The target is a type II toxin-antitoxin system RelE/ParE family toxin from *Ekhidna* sp.

Target sequence: MNNYEVEATEAFMNKLLIIIDRIKEDRPTVAKKLRKEILQIVKSLRKMPFRYRQSIYFEDENTRDLIFKGFTIIYEIQNEKVVVFSIVKHQSIP

Starting antibody Fv, VH and VL: VH: EVQLVESGGGLVQPGGSLRLSCAASGFTLRDYDMHWVRQAPGKGLEWVAYIAPGEDSTYYADSVKGRFTISADTSKNTAYLQMNSLRAEDTAVYYCARDIDYEEQKAGVGDYFAYWGQGTLVTVSS VL: DIQMTQSPSSLSASVGDRVTITCRASQSIFDFLAWYQQKPGKAPKLLIYSASSLQSGVPSRFSGSRSGTDFTLTISSLQPEDFATYYCQQSFSFPLTFGQGTKVEIK

Computed backbone of the complex, before any changes:
């Protein structure tokens, strides 16, 4: 079974924490749950990371979009490594 | 005042079952993450299980997955750990733990165990 | 799973000494790290959360810091009540994991 090494960048975490802090202002328990869910689904990319669609934001076969609860988690697959580098809301503006 | 009191520990044979209780006071259990953490005699701490506030979202350590079930009864302000198919390696003091308040966290939202019960001993022995 | 490796596993020190305990994560956990103190027969006590934030009621001689995946707990001037076992814990992702502990002893 091929297990990829999954790595989250500082850029991804900064974007995630901004999203979480915004939600925390109104619904702190929802924010905490969402952070855990997002990090768990990111960890799941250790197996079969090609199962999600090619990114609509980047013209690269190895860059993929994982859609979860209105967010798009963007990652790149290189060799046996997955680099999760961004998260965006589904084209929503602040 | 926040208090957690575990109960239900005891001696049980391998393959047996036991239900631990964690009675909470001084806060509404439904509003907080709750965890079980165990410590085998003379050993370190091992995280066991998690239950999300107000929901049945749960997660377990691989060592107990499929055998243990964490739950909560908000009407009794009590969390539970149902332990089935017990093994000798499950012998430990079991603690329930509550996270710190969200307002105390300056950056992000993590699971940091600010409140612990006194622990209840589970011995699994022939 | 994220492995947390503490060092040293034990140390001997005198009252007044500066004590440093380290914890290394097997991958980046950013600042999602807590430190606990545990005395024999007692539940653990939270000292530091988010790598460097001091928990309420904890003496200021305790401090935490991060350098990459290396985390440090420092006791600036060891007191008699500080002889205990110390654990780190990552809270970045499930399963939550603890280091194996560092026992701080007299002498």
């Amino acid at each position: 079974m091929n297990n990829y090494e999954v790595e989250a960048t500082e850029a991804f975490m900064n974007k995630l924490l901004i999203i979480i802090d915004r939600i925390k202002e109104d619904r702190p328990t929802v924010a905490k749950k969402l952070r855990k869910e997002i990090l768990q689904i990111v960890k799941s990319l250790r197996k079969m990371p090609f199962r999600y669609r090619q990114s609509i934001y980047f013209e690269d076969e190895n860059t993929r979009d994982l859609i979860f609860k209105g967010f798009t988690i963007i990652y790149e697959i290189q060799n046996e490594k997955v680099v999760v580098f961004s998260i965006v809301k589904h084209q929503s503006i602040p | 005042e926040v208090q957690l009191v575990e109960s239900g520990g005891g001696l049980v044979q391998p393959g047996g079952s036991l239900r631990l209780s964690c009675a909470a006071s001084g806060f509404t259990l439904r509003d907080y993450d709750m965890h079980w953490v165990r410590q085998a005699p003379g050993k370190g701490l091992e995280w066991v299980a998690y239950i999300a506030p107000g929901e049945d979202s749960t997660y377990y350590a691989d060592s107990v997955k499929g055998r243990f079930t964490i739950s909560a009864d908000t009407s009794k302000n009590t969390a539970y750990l149902q332990m089935n198919s017990l093994r000798a390696e499950d012998t430990a003091v079991y603690y329930c733990a509550r996270d710190i308040d969200y307002e105390e966290q300056k950056a992000g939202v993590g699971d940091y165990f600010a409140y612990w019960g006194q622990g209840t001993l589970v011995t699994v022995s022939s | 799973d994220i492995q947390m490796t503490q060092s040293p596993s034990s140390l001997s020190a005198s009252v007044g000494d500066r004590v440093t305990i380290t914890c290394r994560a097997s991958q980046s956990i950013f600042d999602f790290l807590a430190w606990y103190q545990q005395k024999p027969g007692k539940a653990p006590k939270l000292l530091i959360y988010s790598a460097s934030s001091l928990q309420s009621g904890v003496p200021s001689r305790f401090s935490g810091s991060r350098s990459g995946t290396d985390f440090t707990l420092t006791i600036s001037s060891l007191q008699p009540e500080d002889f205990a076992t110390y654990y780190c814990q990552q809270s970045f992702s499930f399963p939550l994991t603890f280091g194996q502990g560092t026992k701080v002893e007299i002498k």

No measured affinities support the outcomes described here; they are predictions, and the structures are computed models too. Residues are numbered sequentially along each chain.

### Variant 1: VL S93F

The parent here was the starting design. The substitution was S to F at position 93 of VL, in CDR-L3. S93 lay at the edge of the interface, with only slight contact to the target's Q40.

Introducing S93F was predicted to raise binding to the target, and the variant became the new parent. In the model, F93 lay against the target's L39, V42 and K43. Elsewhere in VL, the Q27 side chain gained a hydrogen bond to the backbone of the target's V6. The likely reason is size and hydrophobicity: a phenylalanine can cover L39 and V42 where a serine cannot.

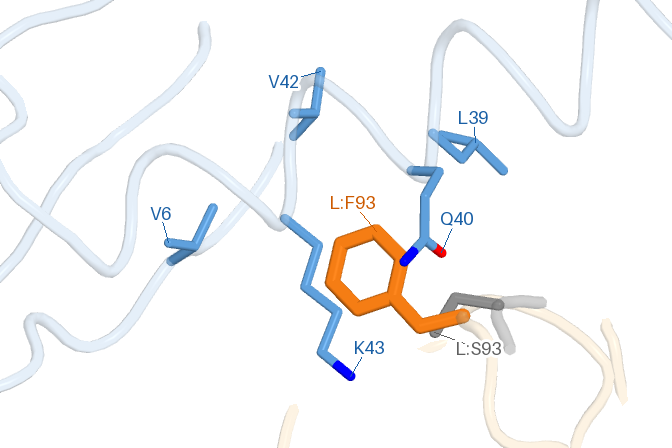
VL S93F with target residues V6, L39, Q40, V42 and K43; the old side chain is gray, the new one orange and the target's residues blue. Each close-up shows one of several predicted models, with close polar atoms joined by dashes; the description keeps to bonds found in a majority of the models.

### Variant 2: VH G108N with VL F94S

Two substitutions were made together: G to N at position 108 of VH, in CDR-H3, and F to S at position 94 of VL, in CDR-L3. The backbone of G108 hydrogen-bonded to the target's D21. F94 stacked its side chain on the target's K36 and Q40, while its backbone hydrogen-bonded to K43.

Regarding the target, the variant was predicted to be about as good a binder as the parent, which was therefore kept. N108 came only near the target's L17, and S94 kept the backbone bond to K43. VH V109 now reached I20, but VH D33 lost its salt bridge with K32 and VH Y50 its hydrogen bond to K36. The gains and losses may have offset each other, though a paired variant cannot show which substitution did what.

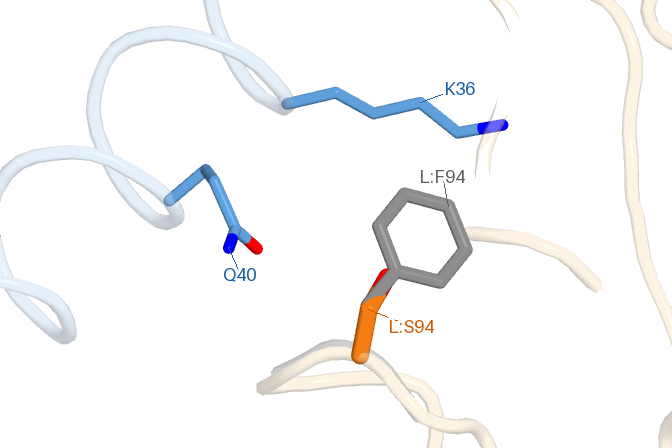
VL F94S with target residues K36 and Q40.

### Variant 3: VH V109L with VL F94S

F94S was tried again, this time with V to L at position 109 of VH, in CDR-H3. V109 rested on the target's K24, K32 and R35, and its backbone hydrogen-bonded to R35. F94 had the same contacts as before.

The paired change was predicted to help binding, and both substitutions passed into the new parent. L109 covered K24, A31 and K32 and kept its backbone bond to R35. The backbone of S94 bonded to both Q40 and K43. VH D111 gained a salt bridge with K32, while D33 lost its own with K32, Y50 its hydrogen bond to K36, and VH Y59 its packing against Q40. Leucine's larger hydrophobic side chain may account for the gain, but the pair was not separated.

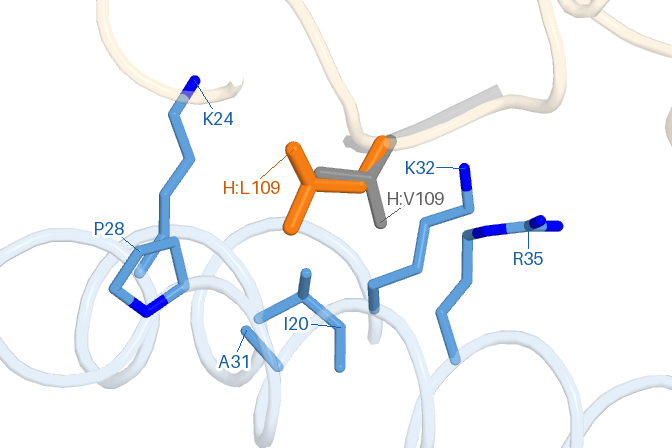
VH V109L with target residues I20, K24, P28, A31, K32 and R35.

### Variant 4: VH D56G with VH G108N

This variant joined D to G at position 56 of VH, in CDR-H2, to G108N. D56 formed a salt bridge with the target's K33. In this parent, G108 was merely close to D21.

With both substitutions applied, predicted binding stayed about flat, and the parent was unchanged. G56 made no lasting contact with the target, and N108 only skirted L17 and R35. The backbone bond from VL S94 to Q40 was also lost. One inference is that the D56 salt bridge contributed little, unless N108 made up for its loss.

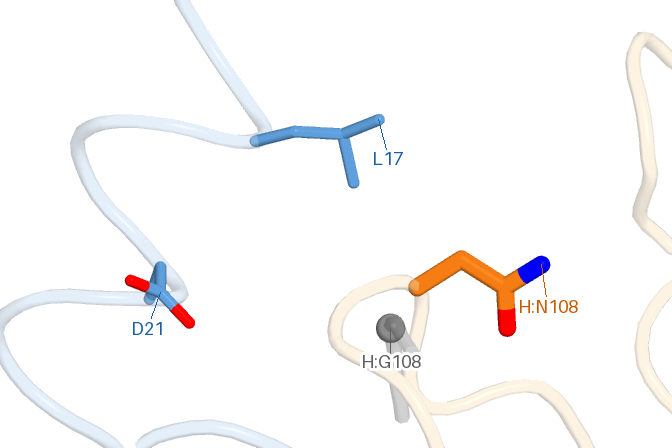
VH G108N with target residues L17 and D21.

### Variant 5: VH K106L with VH D111N

Both substitutions fell in CDR-H3: K to L at position 106 and D to N at position 111. K106 was only loosely in contact with the target's K24. D111 formed salt bridges with K32, R35 and K36.

The variant was a drop, predicted to bind the target far worse, and the parent stayed. L106 gained a backbone hydrogen bond to K24, but N111 held no stable contact. New contacts from D33 to K32, Y50 to Q40 and VH E55 to K33 did not rescue the prediction. Asparagine has no negative charge to pair with three basic residues, which probably mattered, although K106L changed at the same time.

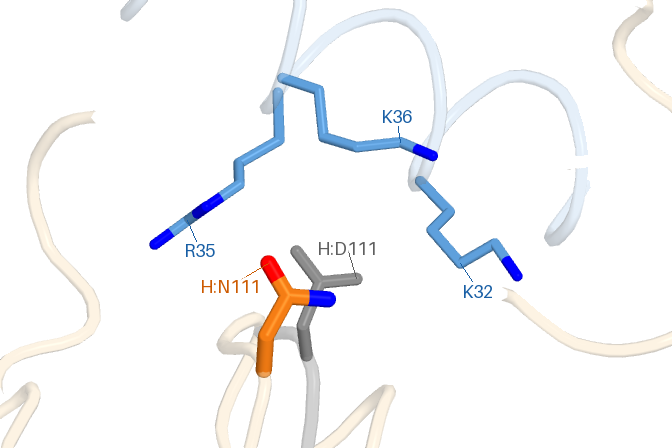
VH D111N with target residues K32, R35 and K36.

### Variant 6: VH Y50F with VH L109G

Here Y to F at position 50, in CDR-H2, accompanied L to G at position 109, in CDR-H3. Y50 lay against the target's K36. L109 covered K24, A31 and K32, with its backbone bonded to R35.

Introducing the pair was predicted to lower binding to the target, so the parent was retained. F50 still lay against K36. G109 kept the backbone bond to R35 but had no side chain to cover the lysines and A31. D111 also lost its salt bridge with R35. Since F50 preserved its packing, the missing leucine is the likelier cause, though not a proven one.

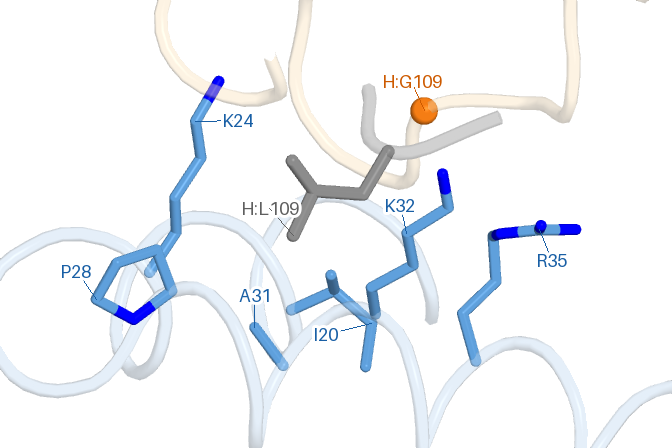
VH L109G with target residues I20, K24, P28, A31, K32 and R35.

### Variant 7: VL F30R with VL F93D

Two VL phenylalanines were replaced by charged residues: F to R at position 30, in CDR-L1, and F to D at position 93, in CDR-L3. F30 nestled against the target's A8, T9, E10 and M13. F93 covered L39 and K43.

Regarding the target, the variant was predicted to be a far worse binder than the parent, which stayed in place. Yet the new residues were well occupied: R30 formed a salt bridge with E10, a hydrogen bond with N14 and contact with L17, while D93 paired with K43 and still touched L39. The likely reading is that these polar contacts did not repay the lost aromatic packing.

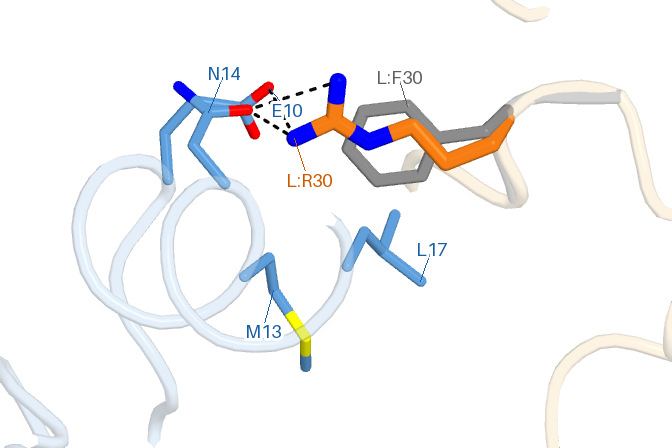
VL F30R with target residues E10, M13, N14 and L17, the old binder laid onto the new pose.

### Variant 8: VH L109A with VL F93S

L to A at position 109 of VH was combined with F to S at position 93 of VL, which restored the starting residue there. L109 covered the target's K24, A31 and K32, and F93 covered L39 and K43.

The paired change was predicted to hurt binding badly, and the parent did not change. A109 kept only the backbone bond to R35, and S93 had no persistent contact. VH Y102 also lost its packing against T29 and K32. Both substitutions removed hydrophobic bulk, the probable cause, but their shares cannot be divided.

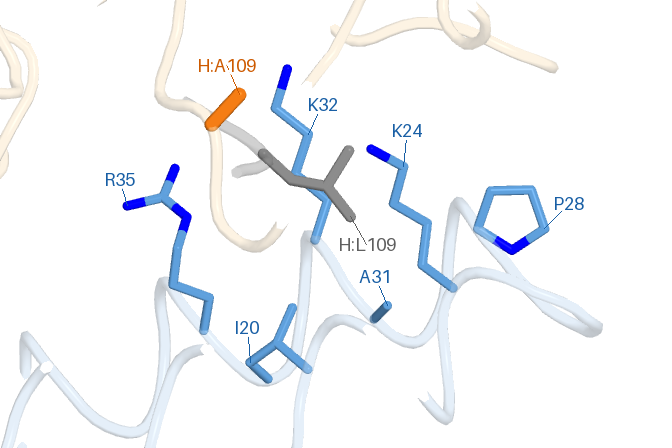
VH L109A with target residues I20, K24, P28, A31, K32 and R35.

### Variant 9: VH D111N with VL P95L

D111N returned, now with P to L at position 95 of VL, in CDR-L3. D111 held its salt bridges with the target's K32, R35 and K36, while P95 just grazed K43.

With these substitutions applied, predicted binding went down sharply, and the parent was kept. N111 was left with marginal contact to K32, and L95 was no better placed than the proline. D33 regained a salt bridge with K32, but D56 lost its own with K33. Loss of the negative charge at 111 is again the likely reason, as the contacts at 95 hardly altered.

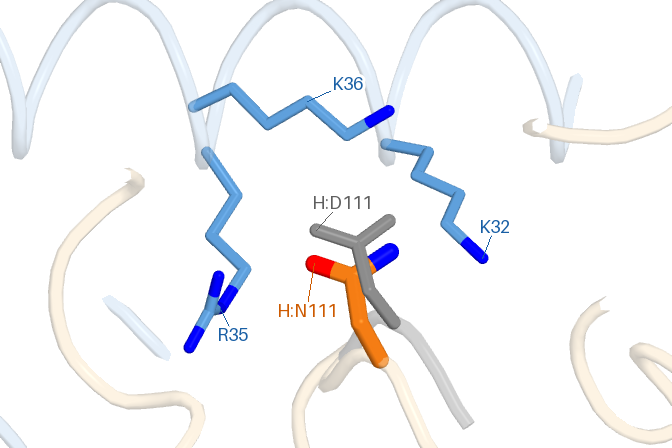
VH D111N with target residues K32, R35 and K36.

### Variant 10: VH D56G

D to G at position 56 of VH was now made alone. As before, D56 formed a salt bridge with the target's K33.

The variant was no gain and no loss: predicted binding was about the same, and the parent stood. G56 left K33 without that partner, and the backbone bond from VL S94 to Q40 disappeared. This single substitution supports the inference that the salt bridge at 56 adds little.

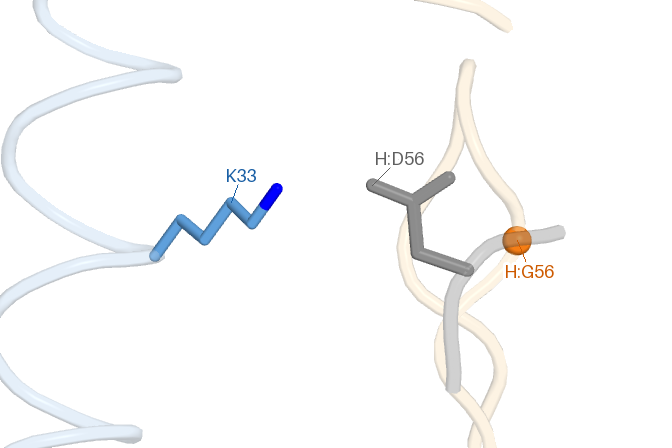
VH D56G with target residue K33.

### Variant 11: VH D33G with VH G108N

D to G at position 33 of VH, in CDR-H1, was paired with G108N. D33 formed a salt bridge with the target's K36, and G108 sat near D21.

Introducing the pair was predicted to raise binding to the target, and both substitutions entered the new parent. G33 made no lasting contact, and N108 stayed at the margin near L17 and R35. VH P53, however, gained packing and a backbone hydrogen bond at K33, and Y59 settled against K36. These gains may outweigh the lost salt bridge, but the contacts do not fully explain the result or separate the two substitutions.

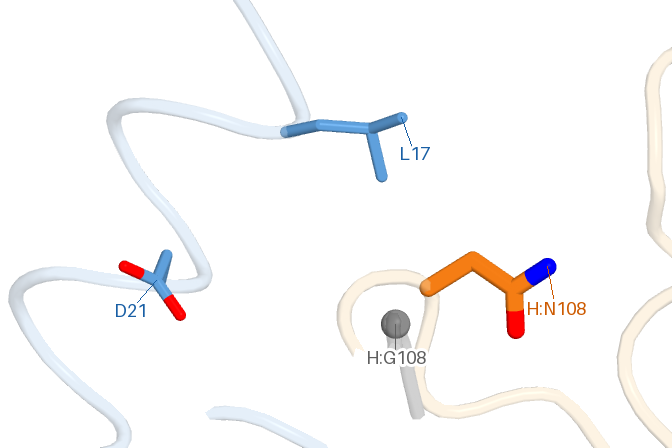
VH G108N with target residues L17 and D21.

### Variant 12: VL S91T with VL F93I

Both substitutions were in CDR-L3: S to T at position 91 and F to I at position 93. The backbone of S91 hydrogen-bonded to the target's R35. F93 covered L39, V42 and K43.

Regarding the target, the variant was predicted to be a worse binder than the parent, which was kept. T91 lost the bond to R35, although the backbone of VL F92 gained one there. I93 kept L39 and K43 but not V42. Isoleucine is hydrophobic but smaller than phenylalanine and not aromatic, which may explain part of the loss.

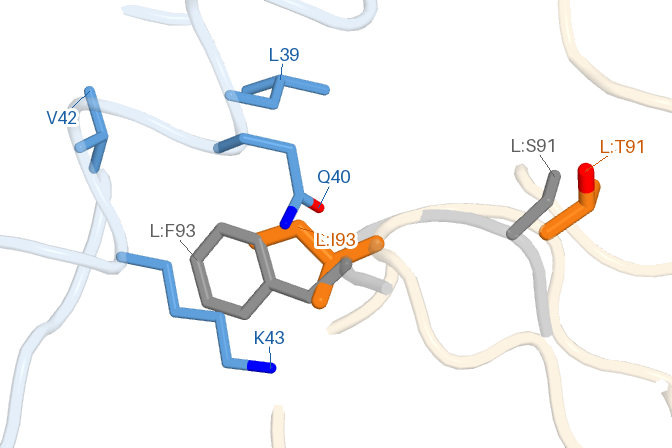
VL F93I and S91T with target residues L39, Q40, V42 and K43.

### Variant 13: VH Y102V with VL S91F

Y to V at position 102 of VH, in CDR-H3, was joined to S to F at position 91 of VL. Y102 spread over the target's P28, T29 and K32, while the backbone of S91 bonded to R35.

The paired change was predicted to hurt binding badly, and the parent remained. V102 only approached P28, and F91 lost the bond to R35. P53 also lost its contacts with K33. Valine is too small to replace the tyrosine's broad contact, a plausible cause, with F91 possibly contributing.

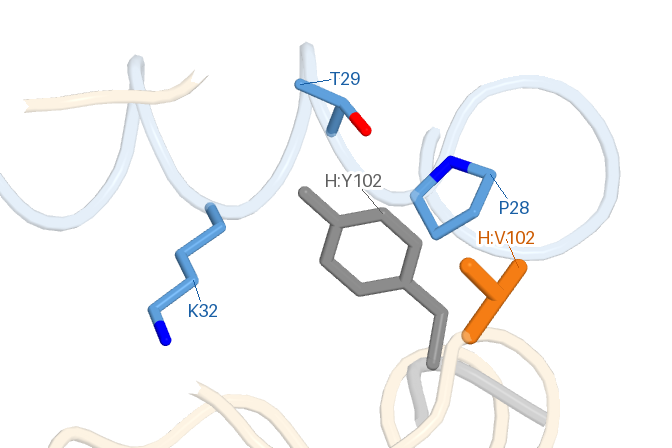
VH Y102V with target residues P28, T29 and K32.

### Variant 14: VH K106T

K to T at position 106 of VH was made alone. K106 had only peripheral contact with the target's K24.

With K106T applied, predicted binding stayed about flat, and the parent was unchanged. T106 was equally peripheral, although VL R66 lost its salt bridge with E10. A side chain that did little could probably be exchanged at little cost.

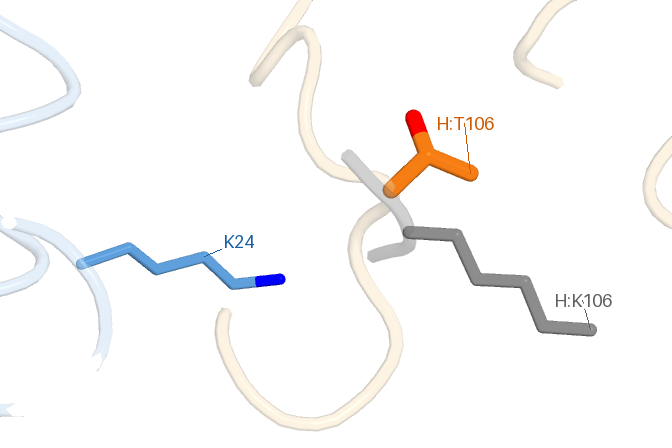
VH K106T with target residue K24.

### Variant 15: VL F92I

F to I at position 92 of VL, in CDR-L3, was also made alone. F92 was packed against the target's M13 and L39.

The variant was a drop, predicted to bind the target far worse. I92 kept L39 and gained contact with R35, including a backbone hydrogen bond, but lost M13. VL D1 also lost its salt bridge with K43. The smaller, non-aromatic side chain probably filled this site less well.

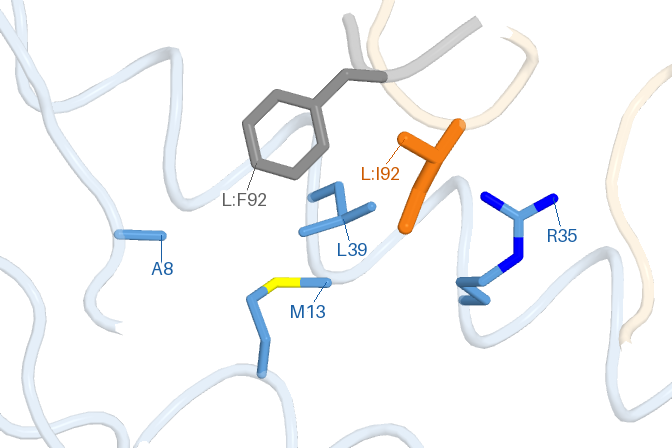
VL F92I with target residues A8, M13, R35 and L39.

### The best design and what the target favors

The best design was the parent set by variant 11, carrying D33G, G108N and V109L in VH and S93F and F94S in VL. It was predicted to bind far better than the starting design.

Final VH and VL: VH: EVQLVESGGGLVQPGGSLRLSCAASGFTLRDYGMHWVRQAPGKGLEWVAYIAPGEDSTYYADSVKGRFTISADTSKNTAYLQMNSLRAEDTAVYYCARDIDYEEQKANLGDYFAYWGQGTLVTVSS VL: DIQMTQSPSSLSASVGDRVTITCRASQSIFDFLAWYQQKPGKAPKLLIYSASSLQSGVPSRFSGSRSGTDFTLTISSLQPEDFATYYCQQSFFSPLTFGQGTKVEIK

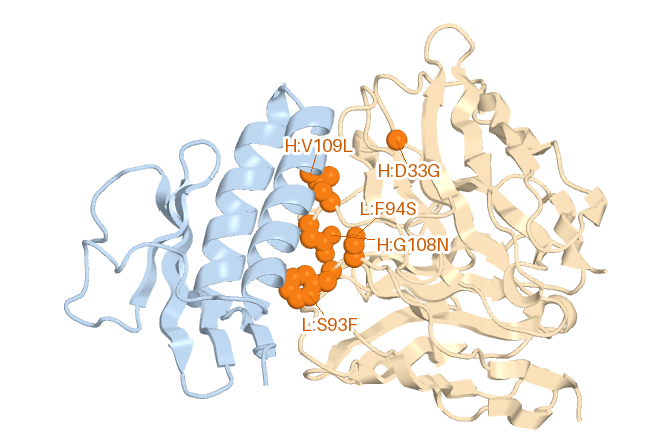
The whole final complex, with the target pale blue, the binder pale orange and the side chains that differ from the start as orange spheres.

The predictions favor a binder that combines hydrophobic packing with well-placed negative charge. In VL, position 92 calls for phenylalanine against M13 and L39, as a single substitution showed. Position 93 also favors phenylalanine, over L39, V42 and K43: serine was poorer when compared alone, and aspartate and isoleucine appeared only in losing pairs. F30 is probably worth keeping against A8, T9, E10 and M13.

In VH, leucine at 109 looks best over K24, A31 and K32, and tyrosine at 102 suits P28, T29 and K32, though both rest on paired variants. Aspartate at 111 faces K32, R35 and K36, and both pairs that neutralized it fell far behind.

Not every acid near a lysine matters equally. D56 could become glycine with little predicted change, and D33G belonged to an improving pair. K106 tolerated threonine, and serine at VL 94 was accepted in the best design. The changes to avoid are shrinking the hydrophobic side chains at VH 102 and 109 or VL 92 and 93, exchanging VL F30 for a charged residue, and removing the charge at VH 111.